# A nanobody against a TerB family protein

The target is a tellurite resistance TerB family protein from Chitinilyticum, possibly one domain of a longer chain.

Target sequence: MGLLDKAFGLVTKTNDESVQGAFVNLCIAAAGADGCVSNQEGRSIMTYIARLKMFDEINDGKLEKLFDKAFATLESKGALELVKLGAGGIPKELRPTAFACVADIVLADGELEDDEKEVLERIVTALELDQATAVSIIEVMLIKNKM

Starting nanobody, numbered sequentially along the chain: DVQLVESGGGLVQAGGSLRVSCAASGRTSNLFSMGWFRQAPGKEREFVAAISWWSDTTYYADSVKGRFTISRDSAKNTVYLQMNSLKPEDTAVYYCAASEKYHYGGFKSPEYRDYWGQGTQVTVSS

Backbone model:
Amino acid sequence: MGLLDKAFGLVTKTNDESVQGAFVNLCIAAAGADGCVSNQEGRSIMTYIARLKMFDEINDGKLEKLFDKAFATLESKGALELVKLGAGGIPKELRPTAFACVADIVLADGELEDDEKEVLERIVTALELDQATAVSIIEVMLIKNKM
Amino acid sequence: DVQLVESGGGLVQAGGSLRVSCAASGRTSNLFSMGWFRQAPGKEREFVAAISWWSDTTYYADSVKGRFTISRDSAKNTVYLQMNSLKPEDTAVYYCAASEKYHYGGFKSPEYRDYWGQGTQVTVSS
């Protein structure tokens, strides 16, 4: 059995709108680690997300409404609840994938700020993700994003 | 970089209606939200209403809910506040405000607004 056969066996796809919303919640919670999210930053995240297989059939306005709902949840329930709602909505088999995408977004400049580290740690805990797996994902993203 | 200009204030009898508007100009493509605050003499500036620039989701202070309606015309970069069933307690200078960022708890906080208009006076007589 080849090394790549095991890795390709981990690839899954879902278009479930509740999973889409949960993932957007995680992205917004992570992006707002310093207490705010600019419109430009939010638009950049939206562009990233629109390229994911999970979102390839979403229409133009639907994704914007998922983002606005995430911001409304922050306003009414706070950041901790947004992390819990996001993580709770991600199926177990997709949790490493969700964390990898969030880490890719947060670490796009190749650096890990203290606020970002704290939020990523909370997401790992909420996803019940194996810590060695989470560390490996972060290391790969730091390597990838040095450019 | 963004300039906000309010208009439409004035004197109105209690129970009446008034519409104020706020035109935004400059680098408006980066706006996250716009909204309205008001300040009565001797009081702190308080939240009235806001609208998300991402969608038409609207937010209202409890004291105006059901009486005031915020809306926007994206083609004109203009936000409107329709004020119905006005009371003397609604008398204030009404300020348009905008932000390029969401801050936690931030639609209602005057300290997180990036841009302010000059204000327009609304006076409600008994």
């Amino acid at each position: 059995m080849g090394l790549l056969d095991k890795a390709f066996g981990l690839v899954t796809k879902t278009n479930d709108e509740s999973v889409q919303g949960a993932f957007v919640n995680l992205c917004i919670a992570a992006a707002g680690a310093d207490g705010c999210v600019s419109n430009q930053e939010g638009r950049s995240i939206m562009t990233y997300i629109a390229r994911l297989k999970m979102f390839d059939e979403i229409n133009d306005g639907k994704l914007e409404k998922l983002f606005d709902k995430a911001f409304a949840t922050l306003e009414s329930k706070g950041a901790l609840e947004l992390v819990k709602l996001g993580a709770g909505g991600i199926p177990k088999e997709l949790r490493p994938t969700a964390f990898a995408c969030v880490a890719d977004i947060v670490l796009a400049d190749g650096e890990l700020e203290d606020d970002e580290k704290e939020v990523l740690e909370r997401i790992v805990t909420a996803l019940e993700l194996d810590q060695a797996t989470a560390v490996s994902i972060i290391e790969v993203m730091l390597i990838k994003n040095k450019m | 970089d963004v300039q906000l200009v309010e208009s439409g204030g004035g004197l109105v009898q209690a129970g009446g209606s008034l519409r104020v508007s706020c035109a935004a100009s400059g680098r408006t493509s980066n706006l996250f939200s716009m909204g309205w605050f008001r300040q009565a003499p001797g009081k702190e500036r308080e939240f009235v209403a806001a609208i998300s620039w991402w969608s038409d989701t609207t937010y209202y202070a409890d004291s105006v809910k059901g009486r005031f309606t915020i809306s926007r015309d994206s083609a004109k970069n203009t936000v409107y506040l329709q004020m119905n069933s006005l009371k003397p307690e609604d008398t204030a200078v009404y300020y348009c405000a905008a932000s390029e960022k969401y801050h936690y708890g931030g639609f209602k906080s005057p300290e997180y607004r990036d841009y302010w208009g000059q204000g327009t006076q609304v006076t409600v007589s008994s």

Every structure and every effect described here is computed, not measured: each effect rests on how a structure prediction model scores the interface.

## The CDR2 tip over the helices

The first design carries S55G. In the starting nanobody, Ser55 sits in CDR2 and hydrogen-bonds to the target's Asp68, a helix residue. Let's talk about S55G: it is predicted to help binding to the target, and by a large margin, so Gly55 enters the reference. The hydrogen bond goes, leaving Gly55 only just within reach of Asp68. Its neighbors gain, though: Trp54 now packs on Glu64 and Asp68, and the backbone of Thr57 hydrogen-bonds to Asp68. A few CDR3 contacts made by Tyr102 and Tyr104 disappear. My inference is that the smaller residue lets the rest of the loop sit closer.

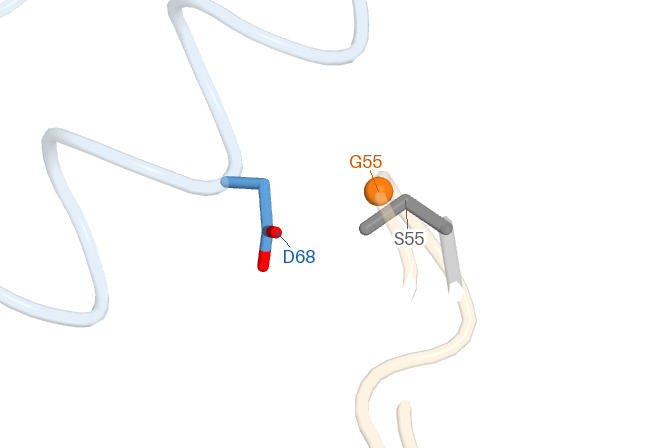
Close-up of S55G, with the old side chain in gray, the new residue in orange and the target's Asp68 in blue. Only one of the repeated predictions is pictured each time, with dashes for its possible hydrogen bonds; a bond that most other predictions lack is treated as absent in the text.

The next edit is W54H, one residue back in CDR2. In the reference, Trp54 hydrogen-bonds to the target's Asn39 and packs across Gly42, Arg43, Glu64, Phe67, Asp68 and Phe71, all on helices. Were the binder to take on W54H, the predicted result would be a heavy loss of binding, and the reference stays as it is. The model no longer settles on a placement it trusts, so there are no new contacts to read. Histidine is smaller and more polar than tryptophan, and probably cannot cover the same surface.

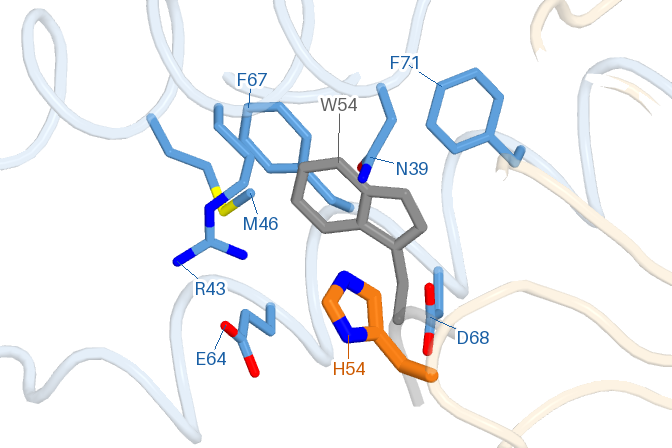
Close-up of W54H, with the target's Asn39, Arg43, Met46, Glu64, Phe67, Asp68 and Phe71.

## CDR3 on the strand, and the residues facing Asn39

This design pairs two CDR3 edits, Y102E and G106S. Tyr102 shares a backbone-to-backbone hydrogen bond with the target's Val37, packs on Phe71, Leu74 and Glu75, and hydrogen-bonds to Glu75. Gly106 lies at the fringe, close to Glu75. If I had to sum up Y102E with G106S in a word, it'd be neutral, as far as the prediction goes, and the pair is not carried forward. Glu102 keeps only the backbone bond to Val37, Ser106 stays at the fringe, and the binder's Phe32 picks up packing on Val37 and Ser38. Losing the tyrosine's contacts and placing a negative charge near Glu75 ought to cost something; the contacts don't explain why the result comes out even.

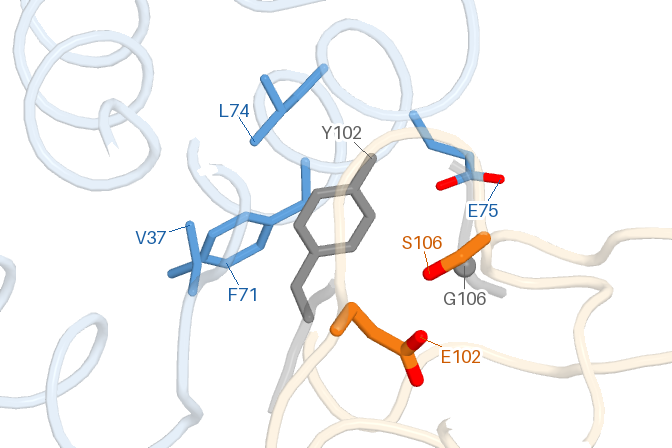
Close-up of Y102E and G106S, with the target's Val37, Phe71, Leu74 and Glu75.

W54M comes next, together with R113Y. Trp54 has the broad helix contacts already described, while Arg113, late in CDR3, has no steady contact with the target. Let's talk about W54M with R113Y: the pair is predicted to hurt binding badly, and the reference is unchanged. Met54 packs on Met46, Glu64 and Asp68, but the hydrogen bond to Asn39 and the packing on Gly42, Arg43, Phe67 and Phe71 are gone. Tyr113 touches nothing steadily, and a new backbone hydrogen bond from Leu31 to Asn39 doesn't make up the difference. The likely reason is that methionine, though apolar, lacks tryptophan's broad aromatic surface.

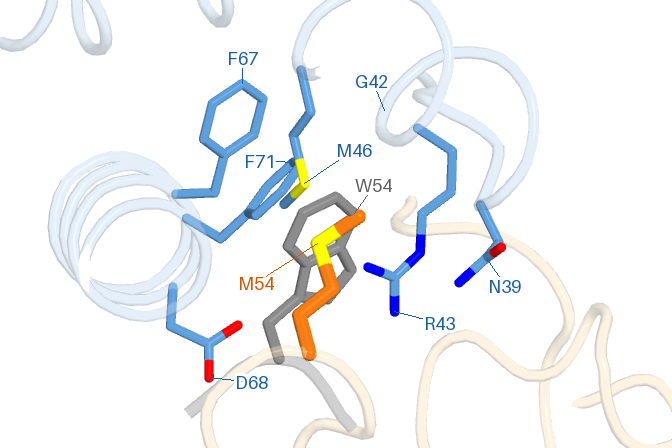
Close-up of W54M, with the target's Asn39, Gly42, Arg43, Met46, Phe67, Asp68 and Phe71.

In CDR1, the edit is L31D. Leu31 makes only slight contact with the target's Asn39. Were the binder to take on L31D, the predicted result would be a severe loss of binding, so Leu31 stays. Again the model gives no placement worth trusting. A light contact in the reference evidently doesn't mean any side chain will do; the plausible culprit is the exchange of an apolar side chain for a negatively charged one.

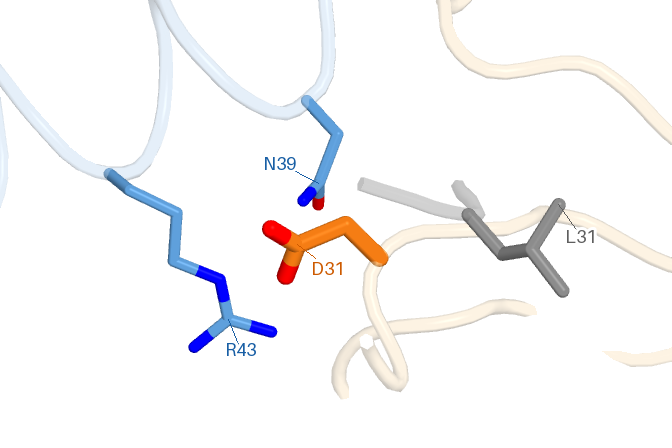
Close-up of L31D, laid onto the earlier design's pose, with the target's Asn39 and Arg43.

## The CDR3 flanks and the space beside Asp68

K101S and F107L arrive together in CDR3. Lys101 packs on the target's Ser38, on the strand, and Phe107 packs on Glu75, on a helix. If I had to sum up K101S with F107L in a word, it'd be better, a plain predicted gain, and both edits join the reference. Ser101 still packs on Ser38, but Leu107 has no steady contact, and Phe32 loses its packing on Asn39. The listed contacts only shrink, so they don't explain the gain, nor can it be assigned to either edit.

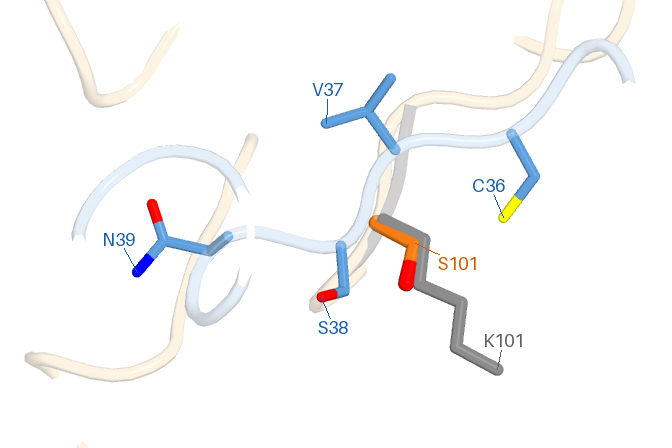
Close-up of K101S, with the target's Cys36, Val37, Ser38 and Asn39.

Now position 55 again, with G55D. Gly55 rests lightly near the target's Asp68. Let's talk about G55D: it is predicted to hurt binding severely, and glycine is kept. The model can't place this version with confidence. Aspartate is larger than glycine and sets a negative charge beside another one, so crowding and repulsion are both reasonable suspects.

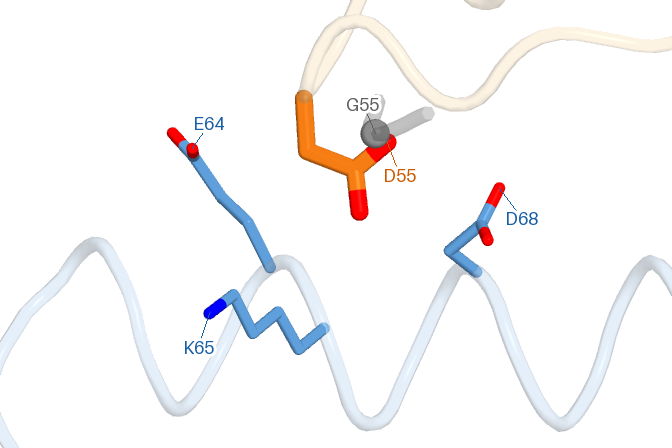
Close-up of G55D, with the target's Glu64, Lys65 and Asp68.

The following design carries E100Q and S101Q. Glu100 pairs with the target's Asn39 through a backbone-to-backbone hydrogen bond, and Ser101 packs on Ser38. Were the binder to take on E100Q with S101Q, the expected result would be a loss of binding, clear but not drastic; the reference keeps Glu100 and Ser101. Gln100 preserves the backbone bond, and Gln101 packs on Cys36 as well as Ser38. Nothing in those contacts accounts for the loss.

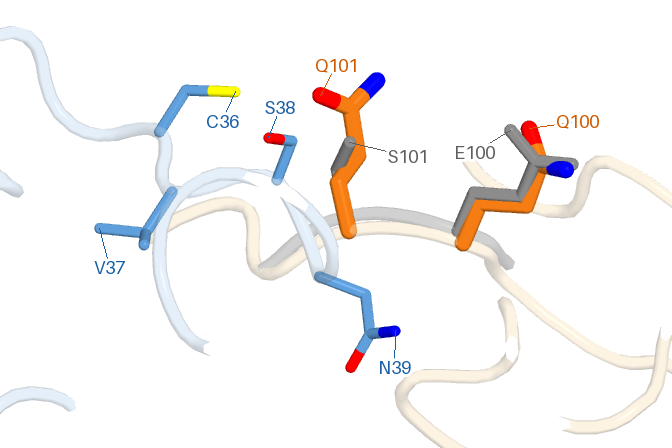
Close-up of E100Q and S101Q, with the target's Cys36, Val37, Ser38 and Asn39.

## CDR1 in combination with CDR2 and CDR3

L31V is combined with Y104R. Leu31 lies lightly against the target's Asn39; Tyr104, in CDR3, shares a backbone-to-backbone hydrogen bond with Gly35 and packs on Gly35, Leu74, Glu75 and Gly78. If I had to sum up L31V with Y104R in a word, it'd be worse, by a plain predicted margin, and neither is adopted. Val31 stays near Asn39. Arg104 keeps the backbone bond and most of the packing, and its side chain adds hydrogen bonds to the backbone of Leu74 and Glu75. Asp56 also gains a salt bridge with Lys65, and Phe32 packs on Asn39. Against that, Trp54 loses its hydrogen bond to Asn39 and its packing on Gly42, which may be where the cost lies.

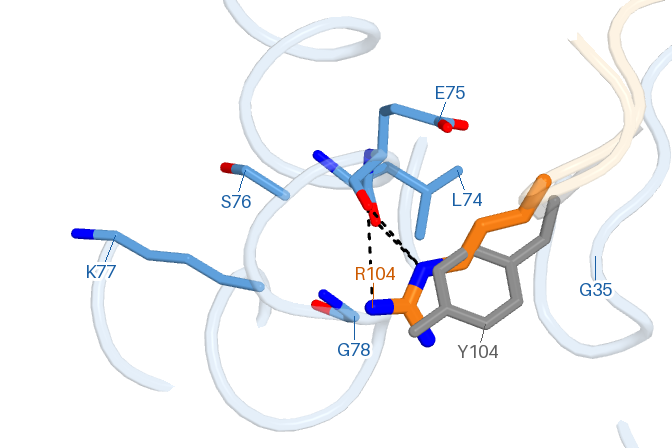
Close-up of Y104R, with the target's Gly35, Leu74, Glu75, Ser76, Lys77 and Gly78.

N30T and L31S are neighbors in CDR1, and both original residues make only slight contact with Asn39. Let's talk about N30T with L31S: the pair is predicted to hurt binding, to a moderate degree, and the reference holds. Thr30 and Ser31 remain just as lightly placed near Asn39, so the contacts don't reveal the cause. Serine is smaller and more polar than leucine, which may matter, but the two edits aren't separated.

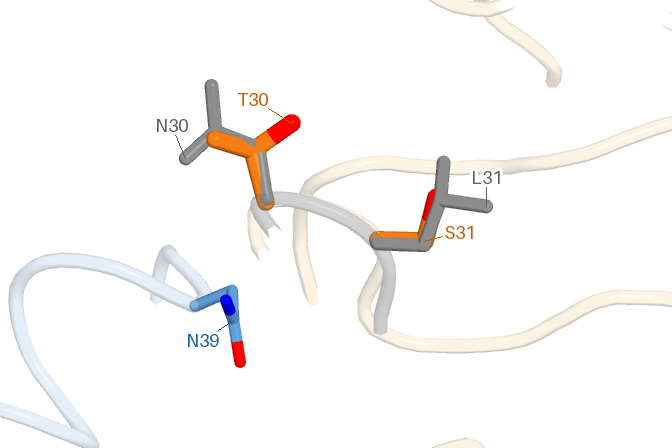
Close-up of N30T and L31S, with the target's Asn39.

F32L joins W54T here. Phe32 packs on the target's Phe71, and Trp54 spans the helices from Asn39 to Asp68. Were the binder to take on F32L with W54T, the modelled result would be a large loss of binding, and both aromatics remain. Thr54 packs on Glu64 and Asp68 and hydrogen-bonds to Asp68, while Leu32 shifts to Ser38 and Asn39. Asp56 gains a salt bridge with Lys65, but the backbone hydrogen bonds from Asp56 and Thr57 to Asp68 are lost. The simplest reading is that two smaller, non-aromatic side chains leave too much surface uncovered.

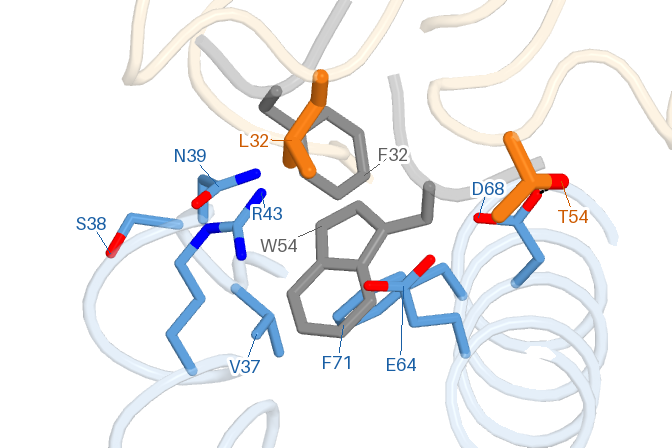
Close-up of F32L and W54T, with the target's Val37, Ser38, Asn39, Arg43, Glu64, Asp68 and Phe71.

G55R and S101P are tried as a pair. Gly55 sits close to Asp68, and Ser101 packs on Ser38. If I had to sum up G55R with S101P in a word, it'd be worse, and the predicted drop is large; the reference is untouched. No reliable placement emerges. Arginine's positive charge might look attractive beside Asp68, yet it doesn't rescue the pair, perhaps because its bulk is a poor fit where glycine sits. Proline's share is unknown.

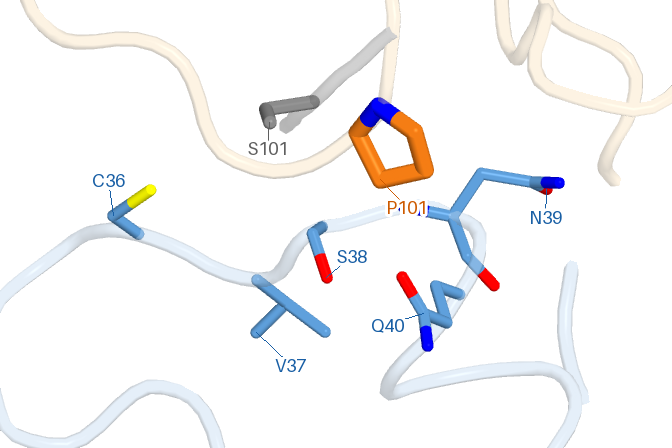
Close-up of S101P, laid onto the earlier design's pose, with the target's Cys36, Val37, Ser38, Asn39 and Gln40.

F32H is paired with Y59E. Phe32 packs on Phe71, and Tyr59, in CDR2, grazes the target's Ala72 and Glu75. Let's talk about F32H with Y59E: together they are predicted to hurt binding greatly, and neither is kept. The model loses its confident placement. Both new side chains are more polar, and Glu59 brings a negative charge toward Glu75, so either could contribute.

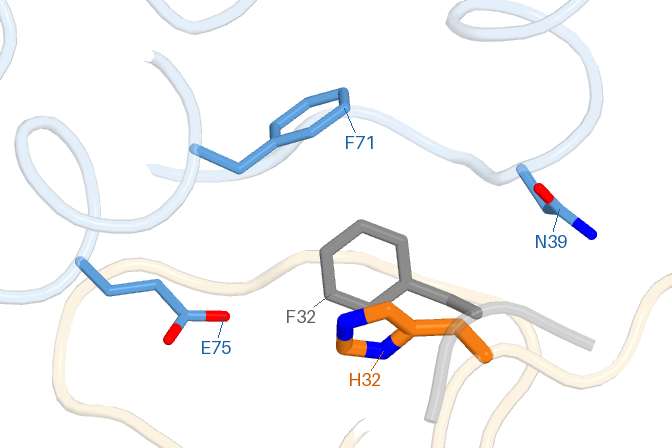
Close-up of F32H, with the target's Asn39, Phe71 and Glu75.

## CDR3 backbone, hydrophobic edges and Phe32

E100L changes a CDR3 residue whose one listed contact is the backbone-to-backbone hydrogen bond with the target's Asn39. Were the binder to take on E100L, the prediction would be essentially no change in binding, and Glu100 stays. Leu100 makes the same backbone bond. This fits a position where the backbone does the work and the side chain reaches nothing on the target.

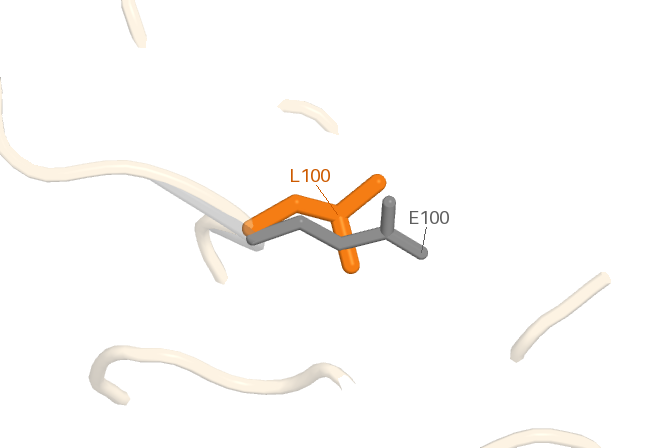
Close-up of E100L, where no target residue is close enough to be drawn.

L31I and L107I make two subtle changes of shape. Leu31 touches Asn39 lightly, and Leu107 has no steady contact. If I had to sum up L31I with L107I in a word, it'd be better, a plain predicted improvement, and both enter the reference. Ile107 now packs on Glu75, Ile31 stays lightly near Asn39, and Phe32 packs on Asn39 again. The added packing may help, though the gain belongs to the pair.

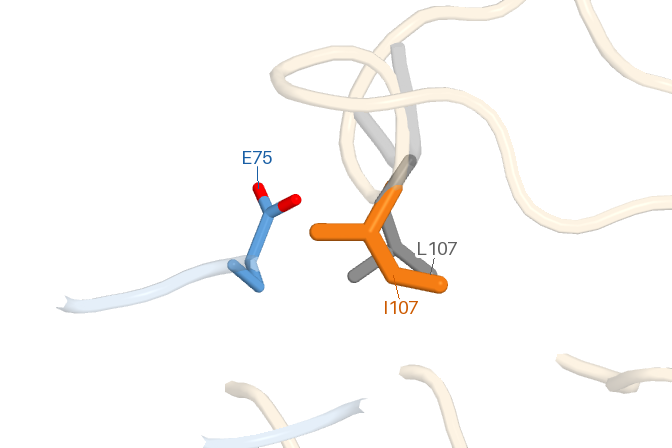
Close-up of L107I, with the target's Glu75.

F32L is now tested alone. Phe32 packs on the target's Asn39 and Phe71. Let's talk about F32L: it is predicted to hurt binding, plainly though not drastically, and Phe32 stays. Leu32 still packs on both residues, and CDR3 gains contacts with Glu75, Ser76 and Lys77. However, Asp56 loses its backbone hydrogen bond to Asp68, and Tyr102 loses its packing on Leu74 and its hydrogen bond to Glu75. Leucine has no aromatic ring to set against Phe71, a likely part of the cost.

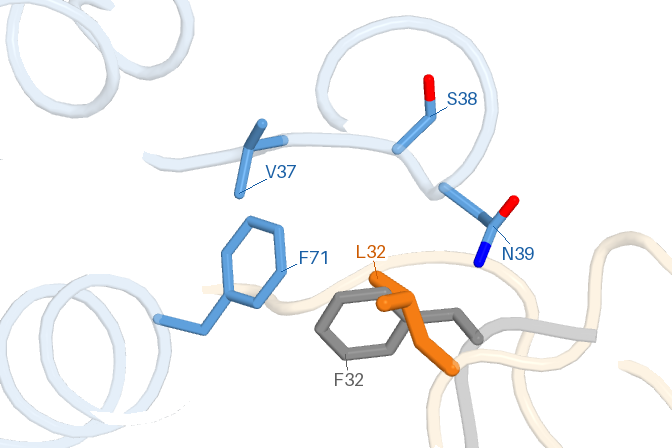
Close-up of F32L, with the target's Val37, Ser38, Asn39 and Phe71.

The best design overall therefore carries L31I, S55G, K101S and F107I, and is predicted to bind far better than the starting nanobody.

Final sequence: DVQLVESGGGLVQAGGSLRVSCAASGRTSNIFSMGWFRQAPGKEREFVAAISWWGDTTYYADSVKGRFTISRDSAKNTVYLQMNSLKPEDTAVYYCAASESYHYGGIKSPEYRDYWGQGTQVTVSS

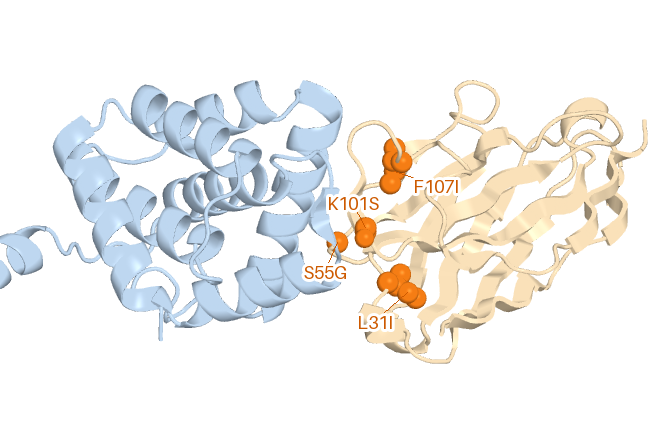
The whole final complex, with the target in pale blue, the binder in pale orange and the side chains that differ from the start as orange spheres.

## What this target wants from a binder

The predictions favor a large aromatic residue at position 54, spread over the helices around Asn39, Arg43, Phe67 and Phe71. Tryptophan is the best residue tried there; histidine alone, and methionine or threonine in combination, all fare much worse. Phenylalanine is favored at 32, against Asn39 and Phe71, with leucine alone a clear step down.

Position 55, beside Asp68, favors glycine. Serine is much weaker, aspartate fails badly, and arginine does too, though only alongside a second edit. At 31, an apolar side chain looks best: aspartate is strongly unfavorable, while the evidence for isoleucine and against serine comes from pairs.

Along CDR3, the backbone bonds to Gly35, Val37 and Asn39 recur throughout. The side chain at 100 can be glutamate or leucine with little difference. Serine at 101 and isoleucine at 107 are reasonable choices, but each was only tested with a partner. Tyr102 makes many contacts, yet its replacement by glutamate, together with G106S, is predicted to be neutral, so its importance remains open.

Above all, the predictions advise against shrinking the aromatic at 54, adding bulk or charge at 55, or placing a negative charge at 31. New hydrogen bonds or salt bridges elsewhere don't reliably repay the loss of that central packing.